Designing a nanobody against a protein kinase domain

The target was a serine-threonine/tyrosine-protein kinase catalytic domain-containing protein from the fabids, and the sequence used may represent just one domain of it.

Target sequence: MLKINAKSDVYSYGVVLLEIITRKRPVDPSFTDGQHVIQWVRGHLKSKKDPVEILDPKLQGYPDTQIQEMLQALGISLLCTSNWADDRPTMKDMMALLREI

Starting nanobody (VHH), 113 residues: QVQLVESGGGLVQPGRSLRLSCAASGYTIRFRGMAWYRQAPGKQRELVASIISKELIIYADSVKGRFTISRDNGKNTVYLQMNSLKPEDTAVYYCNVVLTNYWGQGTQVTVSS

Here is the predicted structure of the unmutated complex.
């Protein structure tokens, strides 16, 4: 029946996390063709561009450890926004992962 | 106790391949960033490859196109496929859980004619 669960909440949180990381709105005016931030991020990675370019431009040039933390957060957001709910971490798992950063 | 155990190192000729494995116990790696580092004699430990998610993989410039990091969550194991090995790849290779102090003991890779 309805599978409205922590996995759906995790997806929404993943979008918020992407917004924070990229400083882009979920449907940002800078995106072409009205694409969503998830599509924009995944398209950038699929084209094999440097993942650092996805991050907030103000973070570029920061110490390597801060860049790694943001890249780890980006990785968590991609897991949270997986098209398959079973591939997503639970909300509890996601919070634990973020605390370790 | 968290334990990371590397294996698959050895002595090989230049141009050959090795596959390193890092088996984790006491720690589930499914949603974790995992990394391989290496340390050559007299040098600082350096990042070789990191798999933060299946969509976010980072390689050192010196190994791009030759090395491939991957993971098998069912076996709780991360791999490093090392192709076209060069003498400068000679080092002890370490497995690490990204942004933690969980490290393996290391496995020696020696590339020499």
């Amino acid at each position: 029946m309805l599978k409205i669960n922590a996995k759906s909440d995790v997806y929404s949180y993943g979008v918020v996390l992407l917004e924070i990381i990229t400083r882009k709105r979920p449907v940002d005016p800078s995106f072409t063709d009205g694409q969503h931030v998830i599509q924009w991020v995944r398209g950038h990675l699929k084209s094999k561009k440097d993942p650092v370019e996805i991050l907030d431009p103000k973070l570029q040039g920061y110490p390597d450890t801060q860049i790694q933390e943001m890249l780890q957060a980006l990785g968590i957001s991609l897991l949270c926004t997986s098209n398959w709910a079973d591939d997503r971490p639970t909300m509890k798992d996601m919070m634990a992962l973020l605390r370790e950063i | 106790q968290v334990q990371l155990v590397e294996s698959g190192g050895g002595l090989v000729q230049p141009g050959r391949s090795l596959r390193l494995s890092c088996a984790a116990s006491g720690y589930t790696i499914r949603f974790r960033g995992m990394a391989w580092y290496r340390q050559a004699p007299g040098k600082q430990r350096e990042l070789v490859a990191s798999i933060i998610s299946k969509e976010l993989i980072i390689y050192a410039d010196s190994v791009k196109g030759r090395f491939t990091i991957s993971r098998d969550n069912g076996k709780n194991t991360v791999y490093l496929q090392m192709n076209s090995l060069k003498p400068e790849d000679t080092a002890v290779y370490y497995c690490n859980v990204v942004l933690t102090n969980y490290w393996g003991q290391g496995t020696q890779v020696t590339v020499s004619s």

The site was largely helical, comprising target residues L45, P51, L71, L74, L78, L79 and L97 along with polar ones such as R42, Q72 and E100. Numbering runs sequentially along each chain, without an antibody scheme. All structures and outcomes here were predicted, and none rests on a measurement.

In the starting binder's CDR1, F31 lay against target L79, R88, P89, D93 and L97. Binder R32 formed a salt bridge with target E100, while Y27 hydrogen-bonded to E100 and R30 to the backbone of target D86. In CDR2, I52, L56 and I58 gathered around target L71, and E55 paired with target R42. In CDR3, L99 rested on target E69, Q72 and I101. Each mutation was made in the binder, on the best design so far, called the working design.

V98L, in CDR3, ranked worse than the start and was dropped. The valine had only grazed target Q72, and with leucine no reliable pose emerged. So slight a contact did not explain the loss.

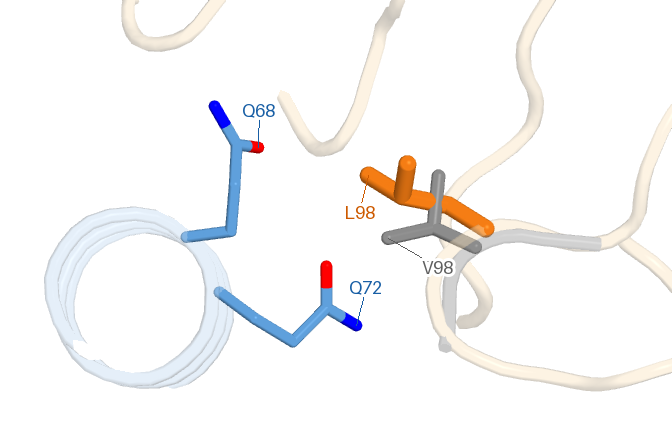
V98L laid onto the earlier pose near target Q68 and Q72, with the old side chain gray, the new one orange and target residues blue. Only one of the repeated predictions is pictured each time, with dashes for its possible hydrogen bonds; the text goes by what most predictions agree on, which may be fewer bonds.

I52Y, in CDR2, was predicted to be neutral and was not kept. Isoleucine had lain against target L71 and Q72, whereas tyrosine met L45 and L78 in a shifted pose. Binder K54 gained a salt bridge to target D87, but Y27 lost its bond to target E100 and L56 left target P51 and L74. Gains and losses apparently cancelled.

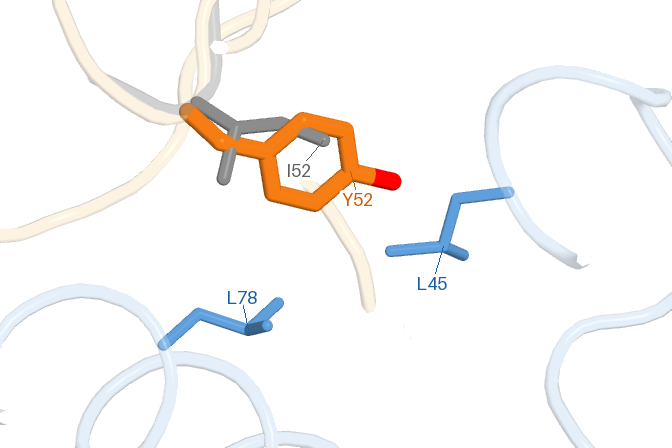
I52Y with target L45 and L78, the old binder laid onto the new pose.

K54E, also in CDR2, left computed binding about the same, so lysine stayed. It had only brushed target D87, and glutamate made no lasting contact. Reversing a charge this peripheral seemed to matter little.

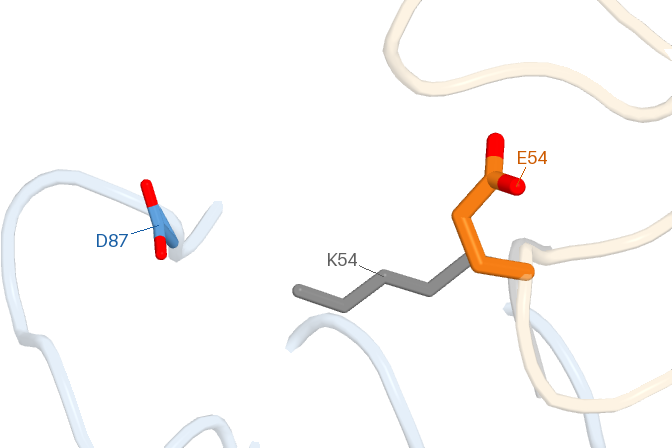
K54E near target D87.

With L99S, computed binding went up, and this became the working design. Serine kept leucine's contacts with target E69 and I101, gave up Q72 and hydrogen-bonded to the backbone of target E100. The backbone of binder G33 now bonded to target Q72, and binder Y27 and Y37 settled against target E100 and T65, although R30 lost its bond to target D86. A small polar side chain may have let the neighboring loops seat more closely.

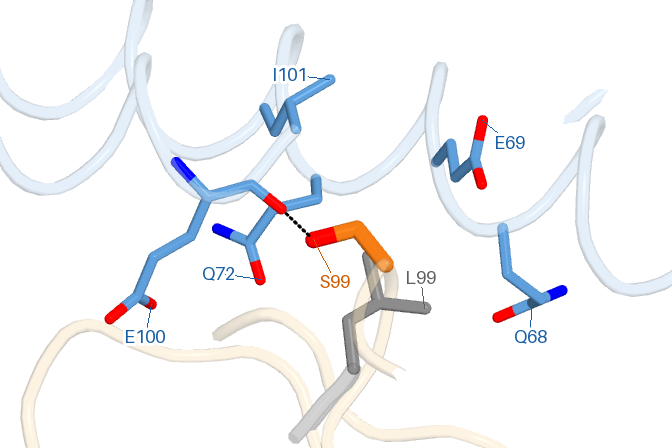
L99S among target Q68, E69, Q72, E100 and I101.

L56R scored far below the working design and was discarded. Leucine had nestled among target L45, P51 and L74, and the arginine variant could not be placed with confidence. Burying a charge in that nonpolar patch was probably too costly.

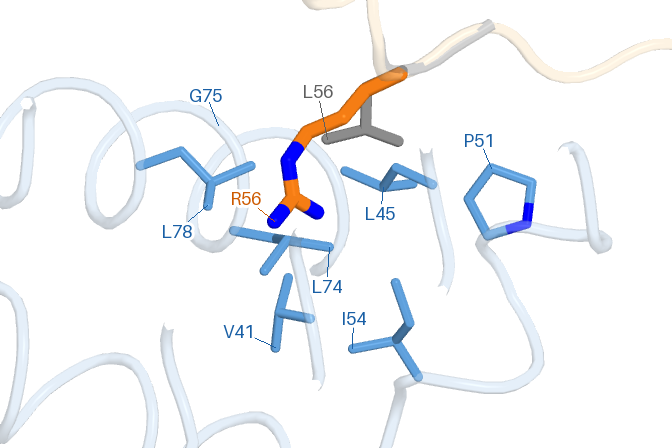
L56R laid onto the earlier pose, with target L45, P51, L74 and L78.

I58S ranked level with the working design and was not adopted. Isoleucine had rested on target P51 and L71, which serine only skimmed. That packing therefore appeared dispensable.

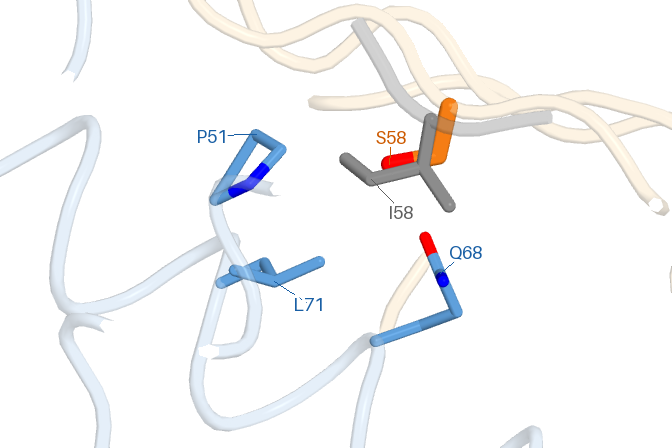
I58S beside target P51, Q68 and L71.

Together, G33A in CDR1 and I58K were predicted to diminish binding greatly, and neither was kept. No dependable pose remained. Alanine may have crowded the spot where the glycine backbone bonded to target Q72, or lysine may have been ill suited to nonpolar target P51 and L71. The pair could not separate these explanations.

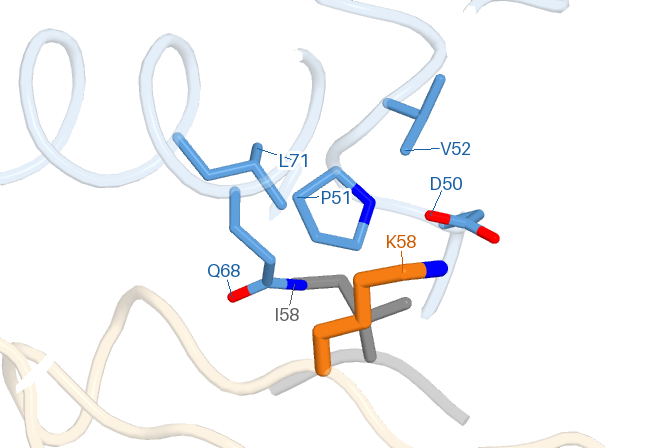
I58K near target D50, P51, V52, Q68 and L71.

G33P with S99N ranked worse, leaving the working design unchanged. Proline, which has no backbone NH, lost glycine's bond to target Q72. Asparagine bonded to Q72 instead, but gave up serine's contacts with target E69, I101 and the E100 backbone. Binder Y27 also left E100, while R30 regained target D86. Either mutation could have been responsible.

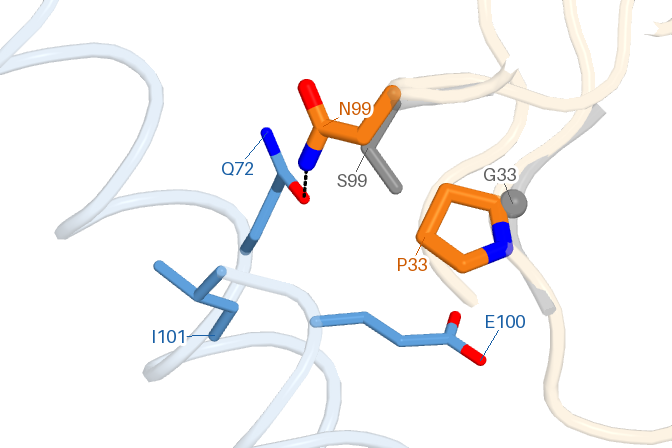
S99N and G33P with target Q72, E100 and I101, the old binder laid onto the new pose.

Computed binding went far down with L56S and I58V, and the pair was set aside. Both shrank side chains facing the nonpolar patch around target P51, and no credible pose was found. Since position 58 had tolerated even serine, losing L56 was the likelier cause, though it was not isolated.

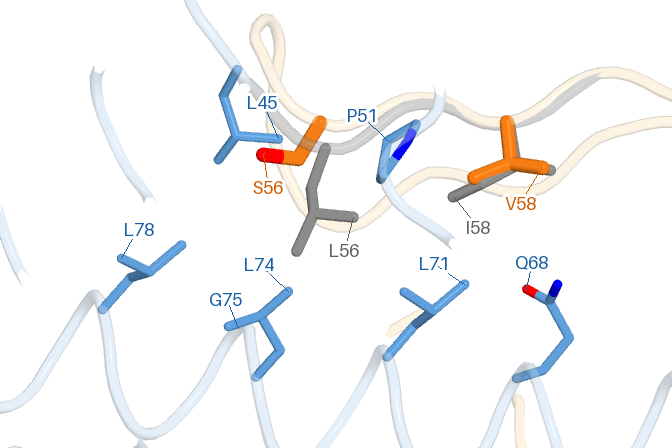
L56S and I58V laid onto the earlier pose, with target L45, P51, L71 and L74.

The combination of E55Y and L56M was predicted to be neutral and was not carried forward. Glutamate had by now been only marginally in touch with target R42 and L45, and tyrosine just grazed L45. Methionine preserved leucine's contacts with target L45, P51 and L74 and added L71, while binder I52 lost target Q72. A flexible hydrophobic side chain seemed an adequate substitute at 56.

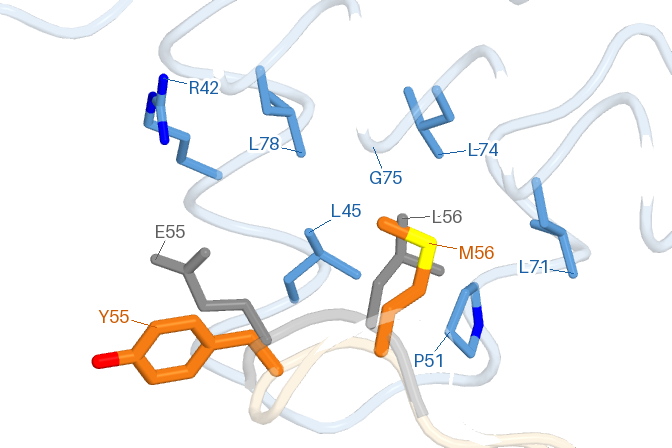
L56M and E55Y with target R42, L45, P51, L71 and L74.

S99Q scored below the working design, so serine remained. Glutamine held on to target E69 but lost I101 and the bond to the E100 backbone. Several gains that had come with serine also vanished, including the bond from binder G33 to target Q72. Polarity alone was evidently insufficient, and small size probably mattered.

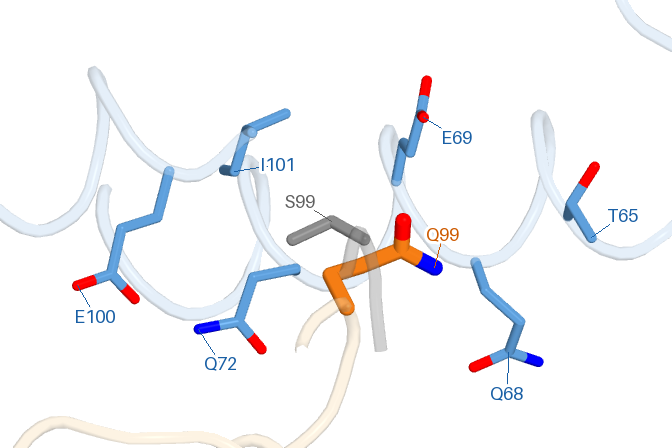
S99Q among target T65, Q68, E69, Q72, E100 and I101.

I52Y, now made alongside S99, was predicted to boost binding and entered the working design. This time tyrosine stayed on target L71 and Q72, where isoleucine had been. Binder Y37 traded target T65 for a hydrogen bond to Q68, and S53 and E55 came against target L79 and R42, while binder L47 lost target D64. The broad ring may have covered this helix face better. The same mutation had been neutral alongside L99, so its value depended on context.

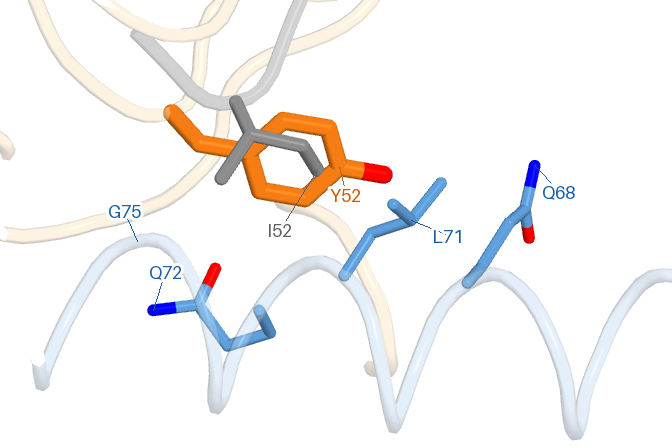
I52Y against target Q68, L71, Q72 and G75.

R32D was predicted to be strongly deleterious and was rejected. Arginine had lain along target L97 and formed a salt bridge with E100, but aspartate merely brushed Q72. The pose shifted, and binder Y27 and G33 lost their hydrogen bonds to target E100 and Q72. A new salt bridge from binder K54 to target D87 did not compensate. Replacing the partner of E100 with a short, like-charged residue probably unseated CDR1.

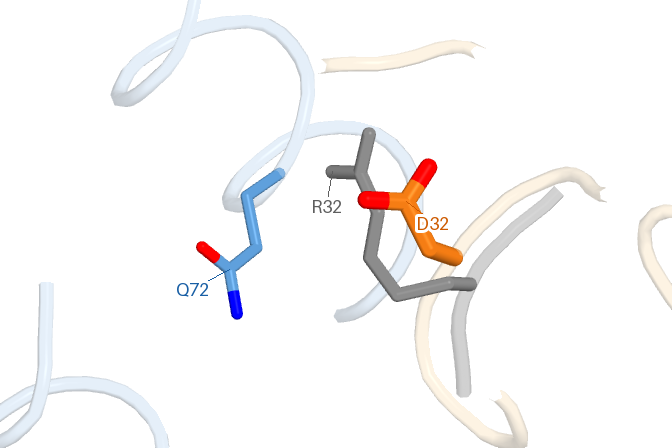
R32D with target Q72, the old binder laid onto the new pose.

K54P with V98L ranked better, and both joined the working design. Lysine had made no stable contact, and proline only skimmed target L79. Leucine, like valine, lightly touched target Q68 and Q72. The hydrogen bond to Q72 passed from binder G33 to S99. These small changes hardly explained the gain, though proline may have stiffened CDR2. V98L alone had ranked worse on the starting design, and neither mutation could be credited separately here.

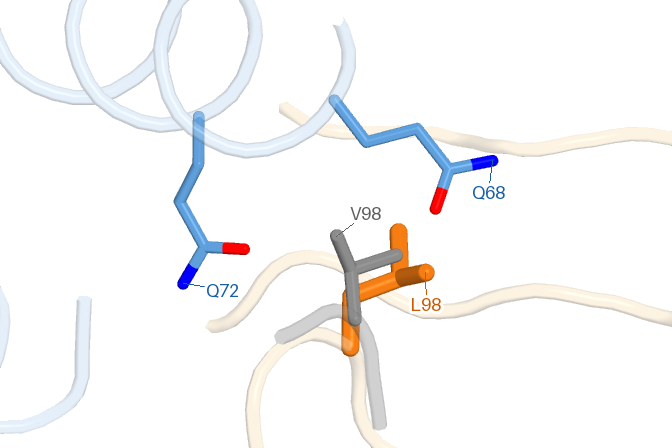
V98L near target Q68 and Q72.

G33R and S99K together sent computed binding sharply down and were dropped. Arginine, like glycine before it, made only glancing contact around target Q72, and lysine lost serine's hydrogen bond to that residue. Binder R30 gained a salt bridge to target D87, but S53 and L56 came away from target L79 and L78. Long, charged side chains may have fitted poorly where small ones had been, though their separate effects were unknown.

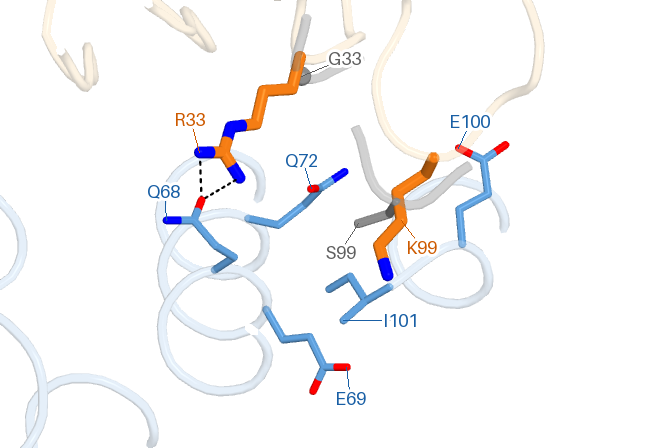
S99K and G33R with target Q68, E69, Q72, E100 and I101.

P54F was predicted to diminish binding, so proline stayed. Phenylalanine lost the light touch on target L79 without finding another partner, and binder S99 lost its bond to target Q72. Since lysine, glutamate and phenylalanine all did little at the interface, proline's advantage may have lain in loop shape.

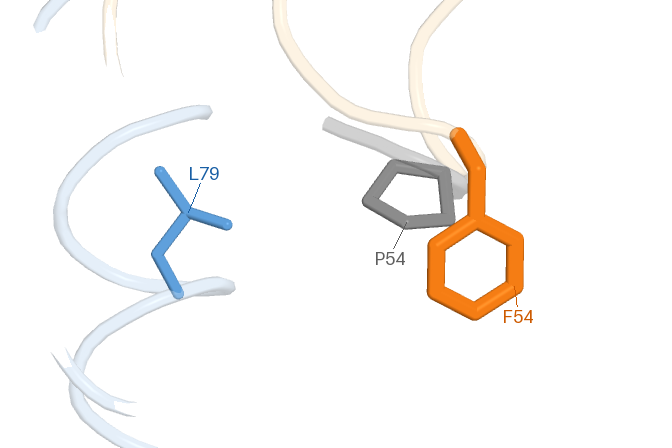
P54F near target L79.

The best design overall carried I52Y, K54P, V98L and L99S. It ranked far better than the start, with a moderately confident predicted interface.

Final sequence: QVQLVESGGGLVQPGRSLRLSCAASGYTIRFRGMAWYRQAPGKQRELVASIYSPELIIYADSVKGRFTISRDNGKNTVYLQMNSLKPEDTAVYYCNVLSTNYWGQGTQVTVSS

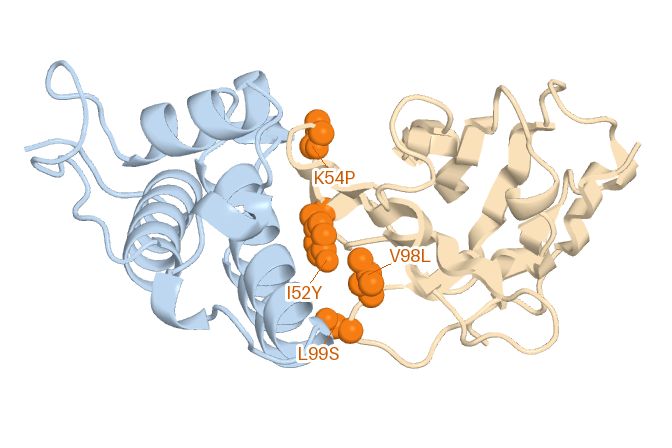
The final complex, with the target pale blue, the binder pale orange and side chains that differ from the start as orange spheres.

The predictions favored a binder that covered the target's nonpolar helix surfaces and answered its nearby polar groups. That meant a sizeable hydrophobic residue at binder position 56, leucine or perhaps methionine, against target P51, L74 and L78, and arginine at 32 to pair with target E100, supported by Y27. Binder F31 covered target L79, P89 and L97 in the final model, but was never varied. Small serine was preferred at 99, near target Q72, and with it tyrosine at 52 on target L71 and Q72. Proline at 54 and leucine at 98 were favored as a pair, while 58 tolerated serine.

The predictions argued against arginine at 56, aspartate at 32, phenylalanine at 54 and larger side chains at 99. Shrinking L56 and replacing G33 also looked unfavorable, although both were tested only alongside other mutations.